The target is the molybdopterin synthase sulfur carrier subunit from Thermocladium.

Target sequence: MRIKVWFLATLFNLAGDLWINMAVPDGATINDLLQAISNIKPAVIHAVMDGERLKRDYIITVNGRDIAFLSGSMTVLREGDEVAIFPSLILS

Starting nanobody, numbered sequentially along the chain: QVQLVESGGGSVQAGGSLRLSCAASGRTSGILYMAWFRQAPGKERENVAVIELSGGLTYYAESVKGRFTISRDNAKNTVYLQMNSLKPEDTAVYYCAAFEFEMVPGTPYPLNEYWGQGTQVTVSS

Structure prediction before any mutation:
Amino acid sequence: MRIKVWFLATLFNLAGDLWINMAVPDGATINDLLQAISNIKPAVIHAVMDGERLKRDYIITVNGRDIAFLSGSMTVLREGDEVAIFPSLILS
Amino acid sequence: QVQLVESGGGSVQAGGSLRLSCAASGRTSGILYMAWFRQAPGKERENVAVIELSGGLTYYAESVKGRFTISRDNAKNTVYLQMNSLKPEDTAVYYCAAFEFEMVPGTPYPLNEYWGQGTQVTVSS
Repeated sequence: MRIKVWFLATLFNLAGDLWINMAVPDGATINDLLQAISNIKPAVIHAVMDGERLKRDYIITVNGRDIAFLSGSMTVLREGDEVAIFPSLILS
Repeated sequence: QVQLVESGGGSVQAGGSLRLSCAASGRTSGILYMAWFRQAPGKERENVAVIELSGGLTYYAESVKGRFTISRDNAKNTVYLQMNSLKPEDTAVYYCAAFEFEMVPGTPYPLNEYWGQGTQVTVSS
């Protein structure tokens, strides 16, 4: 299935892309997506992750909903979902 | 609806300069990012530069760093690409893009992408 991933605010500079399309297995979770991103954008993952956990300074949304209000890193993705990653404090 | 009108393309000798403009009109209040892309014959479209409109944060493709500058004039809803030290490898159709987000409080949601028709840049050796 295909997932569009946005790197917003300071992250697009680090990612070298405003967004990318990712192919992930059907039934993939946010955790699976983050692992897939680490293979092509490791600098982004190093910036937003502390080990296997998202740093508190960052938010991940699925179709505009923060995964903290879903199942967190175990949130299941669907075909054509839009995932955004951005710092929780997006004002400079 | 947002309309993008590009201008400033043309032919120039290597080492020369050009300035591209992209004027945005319509309902532009939700546009958070604007970008320049380019497509050379036989190649895929590639990102050249991105600007975040509220804070002015920028990104440049490695092949253009130090030579190209993206900037904005918010009063005119216009984004520019200043292209210096042009090389034949910069020959391409340059496209302006704008990315609209719906701002749910605290959480941006991607809404629409808008693209210009493109402007030709030709750099001769």

Every structure and binding outcome here is computed, not measured.

## Trial 1: F101W+P110L

In the binder's CDR3, Phe101 rests on target Trp6 and Leu8, and Pro110 on Trp6. Is F101W+P110L expected to keep, gain or lose binding?

It is likely to lose binding, so the starting design remains the baseline. The variant cannot be placed reliably on the target. Tryptophan may crowd the site, or losing proline may loosen the loop; this trial cannot separate the two.

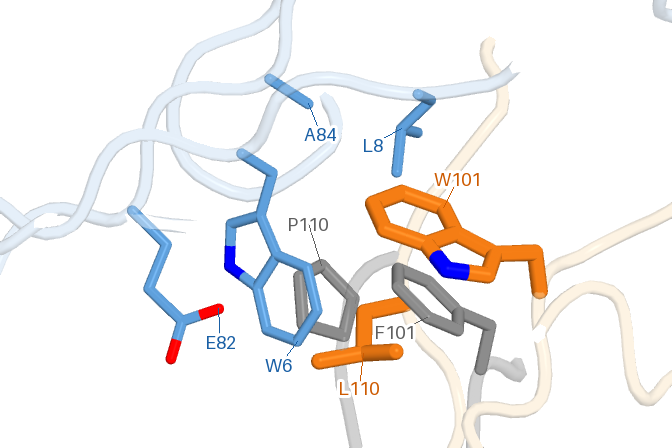
F101W+P110L near target Trp6, Leu8, Glu82 and Ala84, with old side chains gray, new ones orange and target residues blue. The close-ups each come from a single predicted structure, whose polar contacts are dashed; a bond that most other predictions lack is treated as absent in the text.

## Trial 2: Y109K

Tyr109 in CDR3 lies against the target's loop residues Asn63 and Gly64. Is Y109K worth synthesizing for tighter binding?

Yes, it is predicted to bind better and becomes the baseline. Lysine touches the same residues, so the contacts do not explain the gain. A flexible, charged chain may suit this polar loop better than a ring.

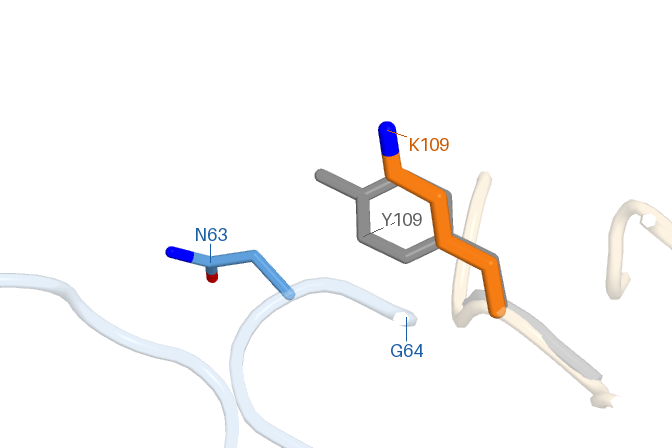
Y109K beside target Asn63 and Gly64.

## Trial 3: M103R+P108L

In CDR3, Met103 has no lasting target contact, while Pro108 meets target Leu8 and Phe86. Does M103R+P108L weaken or strengthen binding?

It strengthens predicted binding, and both changes join the baseline. Arg103 hydrogen-bonds to the backbone of target Ile90, while Leu108 keeps Phe86 but leaves Leu8. The new bond, the larger nonpolar side chain or both could be responsible.

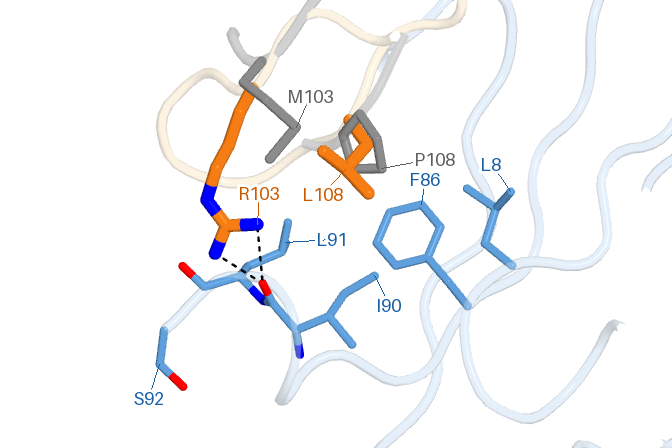
M103R+P108L with target Leu8, Phe86, Ile90 and Leu91.

## Trial 4: F101L

The binder's Phe101 spans target Trp6 and Leu8. How would binding shift with F101L?

It would likely weaken sharply, so Phe101 stays. Leucine holds only Leu8. Binder Thr58 also loses its backbone hydrogen bond to target Asn13, and binder Pro110 leaves target Glu82. Ring contact with Trp6 probably helps seat the whole nanobody.

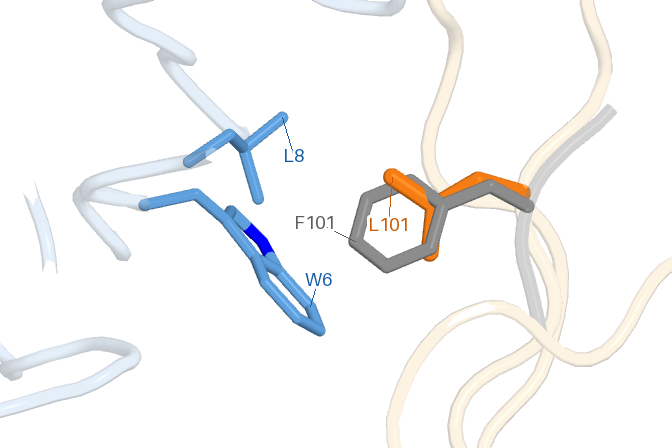
F101L beside target Trp6 and Leu8.

## Trial 5: L108E

The binder's Leu108 leans on target Phe86. Is it true that the L108E variant and the baseline bind about equally?

No, the variant is predicted to bind far worse and is dropped. No dependable bound arrangement emerges. Glutamate would put a charge against a hydrophobic surface, probably giving up water without finding a partner.

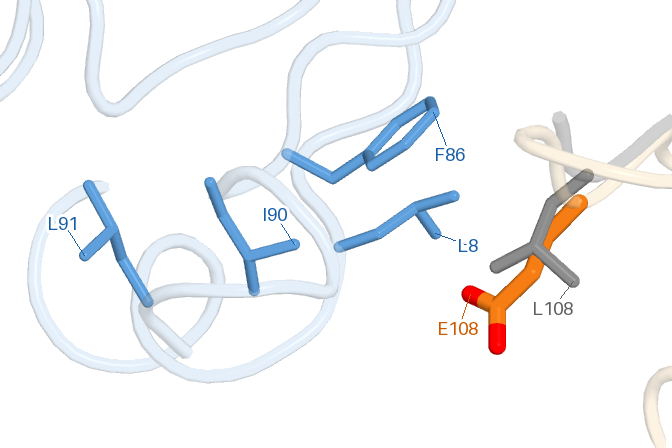
L108E among target Leu8, Phe86, Ile90 and Leu91.

## Trial 6: T107G

Thr107 in CDR3 touches target Gly64 and hydrogen-bonds to its backbone. Should T107G go into affinity maturation?

Yes, it boosts predicted binding and enters the baseline. Glycine only grazes target Thr61, Gly64, Phe86 and Leu91, so direct contacts do not account for the gain. Its small size and backbone freedom may let neighboring residues settle better.

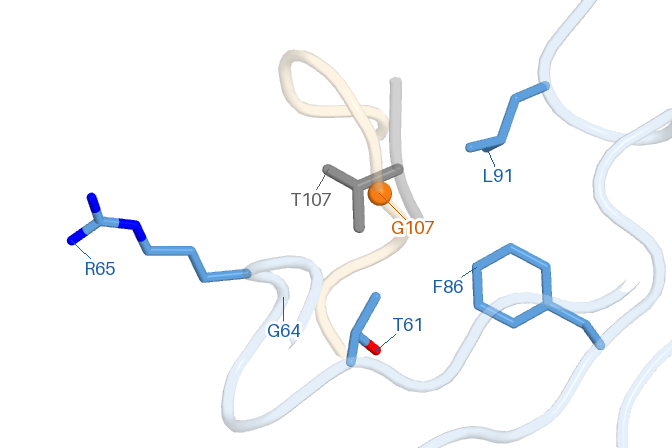
T107G near target Thr61, Gly64, Phe86 and Leu91.

## Trial 7: F99Y

Phe99 in CDR3 nestles against target Trp6, Leu18 and Trp19. Should we expect F99Y to keep, gain or lose binding?

It is likely to keep it, and the baseline stands. Tyrosine preserves those contacts and adds a hydrogen bond to Trp19. That bond may merely repay the cost of taking the hydroxyl out of water.

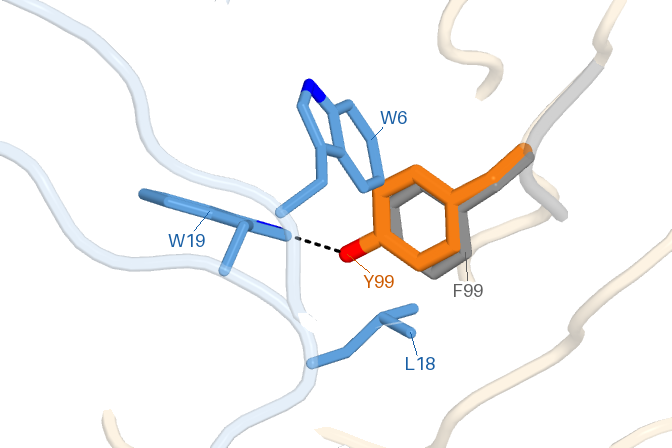
F99Y against target Trp6, Leu18 and Trp19.

## Trial 8: L32T+F99Y

Leu32 in CDR1 makes no regular target contact, while binder Phe99 meets target Trp6, Leu18 and Trp19. Is L32T+F99Y worth making?

No, it is predicted to bind worse and is set aside. Tyr99 again adds its bond to Trp19, and Thr32 stays off the target. Since F99Y alone is neutral, suspicion falls on L32T. The contacts offer no explanation, though leucine may support the shape of CDR1.

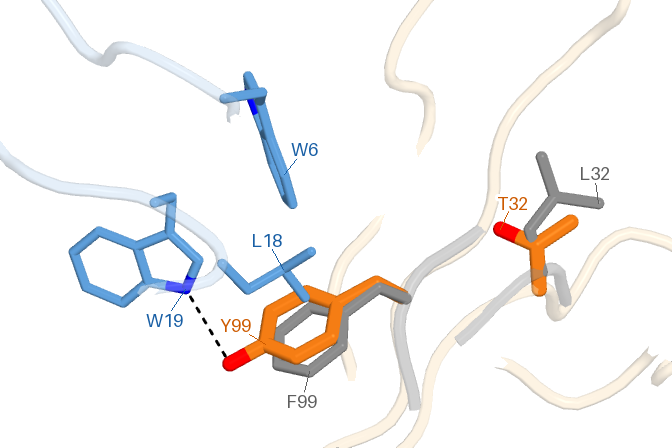
L32T+F99Y, with target Trp6, Leu18 and Trp19.

## Trial 9: Y33N+K109E

Tyr33 in CDR1 contacts target Leu8, Phe12 and Leu18 and hydrogen-bonds to the Ala9 backbone; binder Lys109 touches target Gly64. Does Y33N+K109E strengthen or weaken binding?

It greatly weakens predicted binding, and neither change is kept. The modelled complex is too uncertain to assign contacts. Removing a ring from a hydrophobic patch and reversing a charge could each do harm.

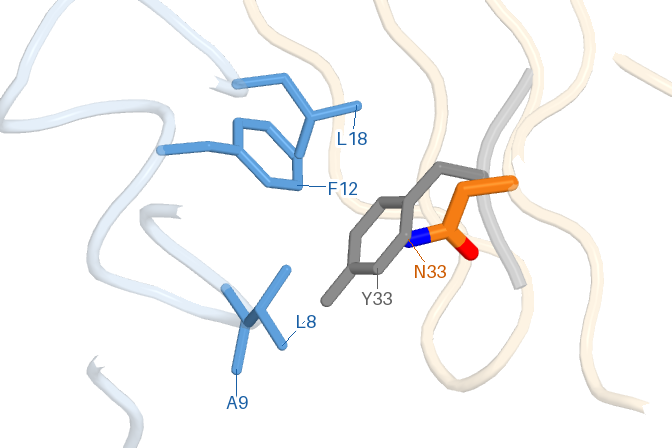
Y33N near target Leu8, Ala9, Phe12 and Leu18, with the variant laid onto the earlier design's pose.

## Trial 10: G106R

Gly106 in CDR3 just brushes target Ile59, Thr61, Asp66 and Leu91. What would G106R do to binding?

Predicted binding would hardly shift, so Gly106 stays. Arginine forms a salt bridge with target Asp66 and lies against Phe69. The cost of desolvating and ordering its long chain may cancel those gains.

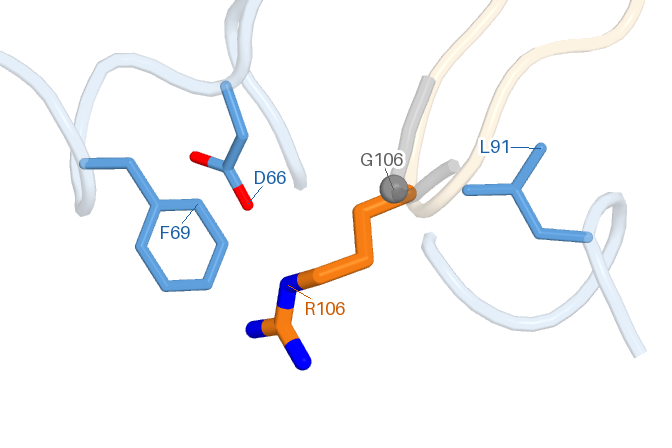
G106R with target Asp66, Phe69 and Leu91.

## Trial 11: M34V

Met34 in CDR1 has no persistent contact with the target. Is it fair to say that the M34V variant binds about as well as the baseline?

Yes, they are predicted to bind about equally, and the baseline is unchanged. Valine does not engage the target either. This position usually faces the nanobody's core, which may accept either hydrophobic residue.

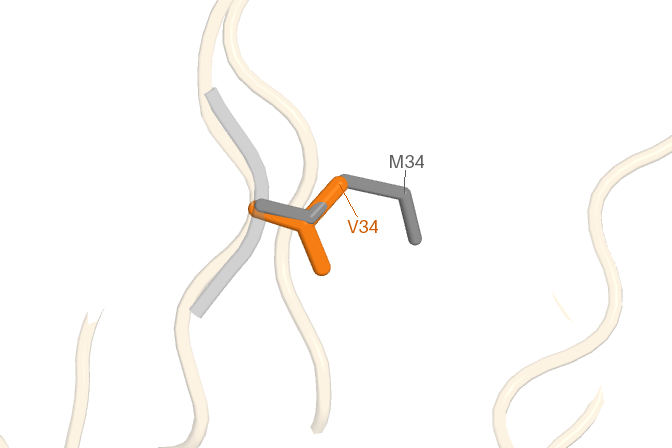
M34V, with no target residue close enough to be drawn.

## Trial 12: Y33L

The binder's Tyr33 covers target Leu8, Phe12 and Leu18 and bonds to the Ala9 backbone. Does Y33L belong in affinity maturation?

No, it is predicted to undermine binding badly and is left out. Leucine reaches only Leu18. In CDR2, Leu57 also loses target Thr10, and Thr58 its bond to target Asn13. Hydrophobicity alone seems insufficient without tyrosine's reach, ring and hydroxyl.

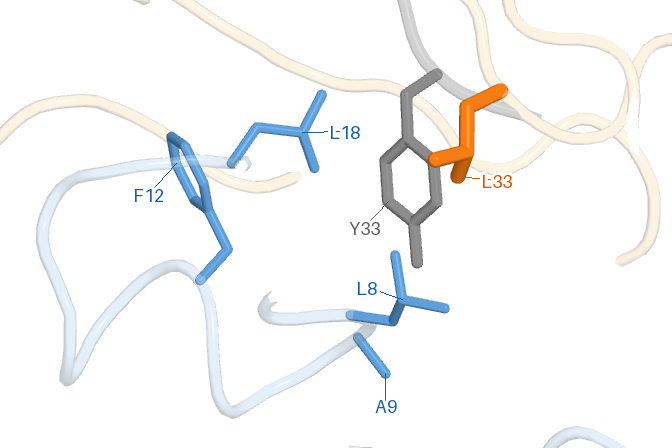
Y33L beside target Leu8, Ala9, Phe12 and Leu18.

## Trial 13: K109S

The binder's Lys109 runs alongside target Gly64. Would K109S be expected to keep, gain or lose binding?

It is likely to lose a great deal, so lysine is retained. Serine only skims target Asn63 and Gly64. Since tyrosine also reaches this loop, length probably matters, with lysine's charge or flexibility perhaps adding to it.

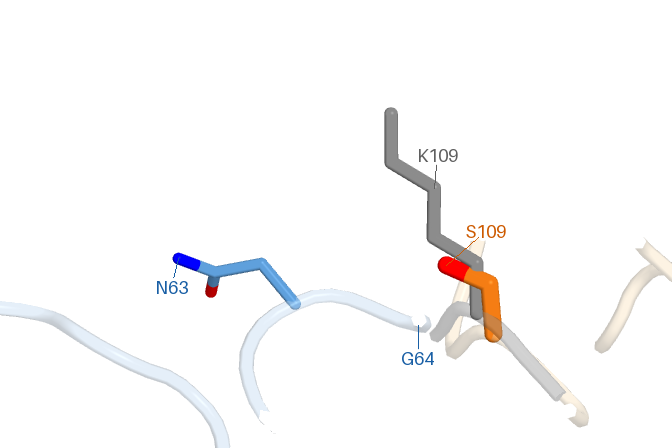
K109S near target Asn63 and Gly64.

## Trial 14: Y33E

The binder's Tyr33 sits among target Leu8, Phe12 and Leu18, its hydrogen bond reaching the Ala9 backbone. Is Y33E worth synthesizing?

No, it is predicted to bind far worse, and Tyr33 stays. The variant finds no convincing position on the target. Glutamate removes the ring and brings charge into a nonpolar patch, probably a poor fit on both grounds.

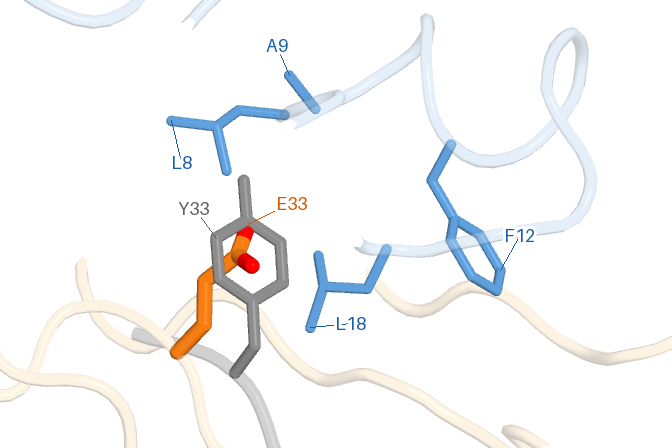
Y33E with target Leu8, Ala9, Phe12 and Leu18.

## Trial 15: F99Y+G106R

Binder Phe99 contacts target Trp6, Leu18 and Trp19, while binder Gly106 lightly meets target Ile59, Thr61, Asp66 and Leu91. Does F99Y+G106R weaken or strengthen binding?

Neither; predicted binding is steady and the baseline holds. Tyr99 bonds to Trp19, and Arg106 pairs with target Asp66 and touches Phe69, just as they do separately. Combining these neutral changes reveals no hidden benefit.

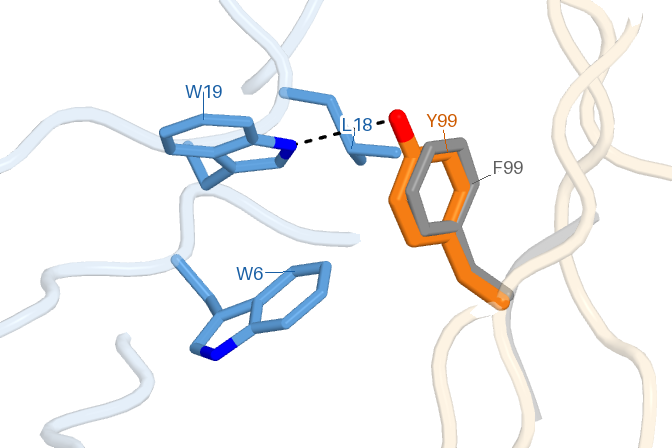
F99Y from this pair, with target Trp6, Leu18 and Trp19.

## Trial 16: L108W

The binder's Leu108 now fits against target Phe86, Ile90 and Leu91. How would binding respond to L108W?

It would likely weaken substantially, so leucine remains. Tryptophan keeps only Ile90. Binder Lys109 gains contact with target Asn63, but binder Arg103 loses its bond to the Ile90 backbone. The bulky ring probably fails to fit and displaces the loop.

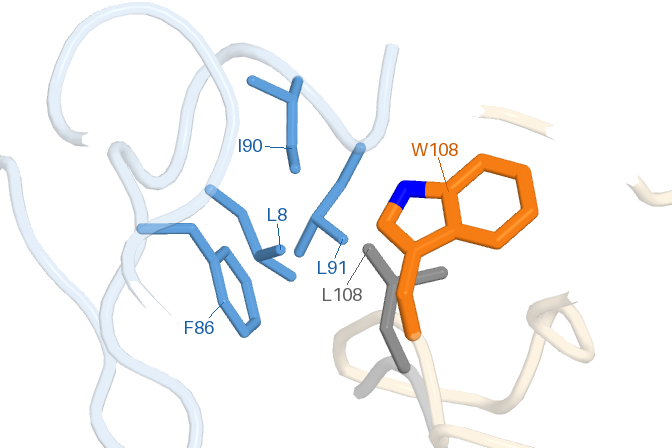
L108W among target Leu8, Phe86, Ile90 and Leu91.

## Trial 17: F99M

The ring of binder Phe99 bridges target Trp6, Leu18 and Trp19. Is it true that the F99M variant matches the baseline in binding?

No, it is predicted to bind much worse and is not adopted. Methionine retains only Trp6. Given that tyrosine is tolerated, this site appears to need a broad aromatic face.

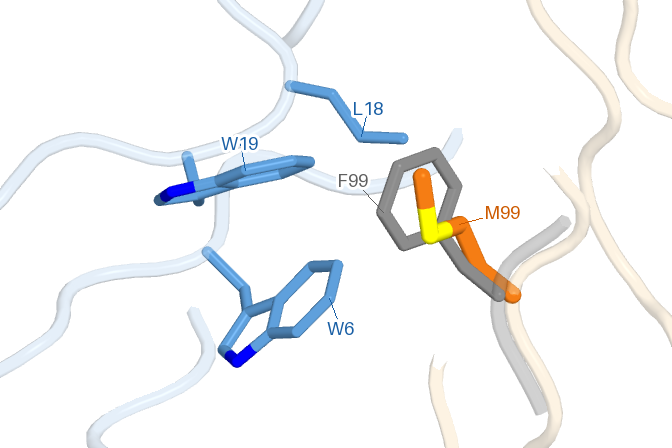
F99M against target Trp6, Leu18 and Trp19.

## Trial 18: L57D

Leu57 in CDR2 rests on Thr10 and Phe12 of a target helix. Should L57D be taken into affinity maturation?

No, it lowers predicted binding, and Leu57 stays. Aspartate makes only glancing contact with Phe12, and binder Thr58 loses its bond to target Asn13. A short, charged side chain probably cannot cover this nonpolar surface.

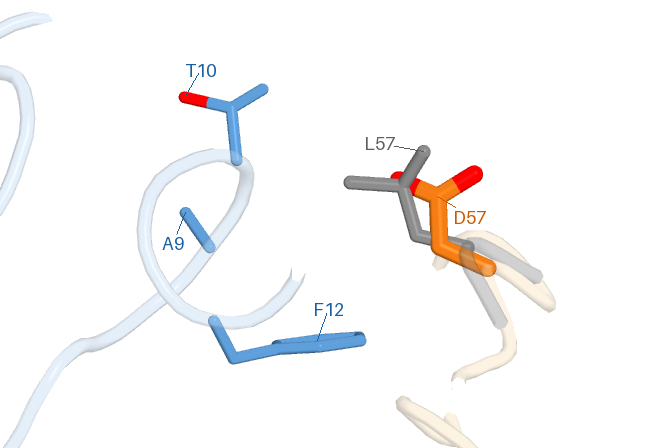
L57D near target Ala9, Thr10 and Phe12.

## The best design and what the target wants

The best design carries M103R+T107G+P108L+Y109K. It has a confidently modelled interface and is predicted to bind far better than the starting nanobody.

Final sequence: QVQLVESGGGSVQAGGSLRLSCAASGRTSGILYMAWFRQAPGKERENVAVIELSGGLTYYAESVKGRFTISRDNAKNTVYLQMNSLKPEDTAVYYCAAFEFERVPGGLKPLNEYWGQGTQVTVSS

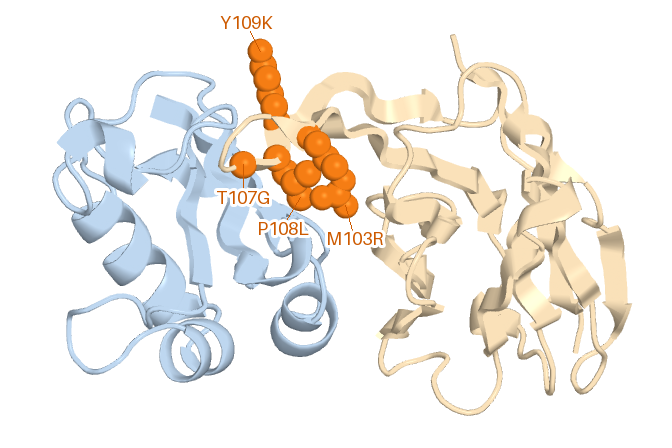
The whole final complex, target pale blue and binder pale orange, with side chains that differ from the start as orange spheres.

The predictions favor aromatic residues over the target's Trp6, Leu8, Phe12, Leu18 and Trp19: tyrosine at binder position 33, phenylalanine or tyrosine at 99, and phenylalanine at 101. Binder Leu57 extends this nonpolar cover to the target helix. Binder Tyr59 on target Phe12, Asn13 and Gly16, and the salt bridge from binder Glu113 to target Lys4, persist but are untested.

Further along CDR3, the predictions favor glycine at 107, a medium-sized hydrophobic leucine at 108 against target Phe86, Ile90 and Leu91, and a long lysine at 109 beside target Gly64. Arg103 bonds to the target's Ile90 backbone, although its contribution is never isolated.

They disfavor replacing the binder's key rings with aliphatic chains, placing acids at 33, 57 or 108, overfilling 108, and shortening 109 to serine. Extra polar contacts from binder positions 99 and 106 bring no predicted gain, so close nonpolar fit appears to matter more.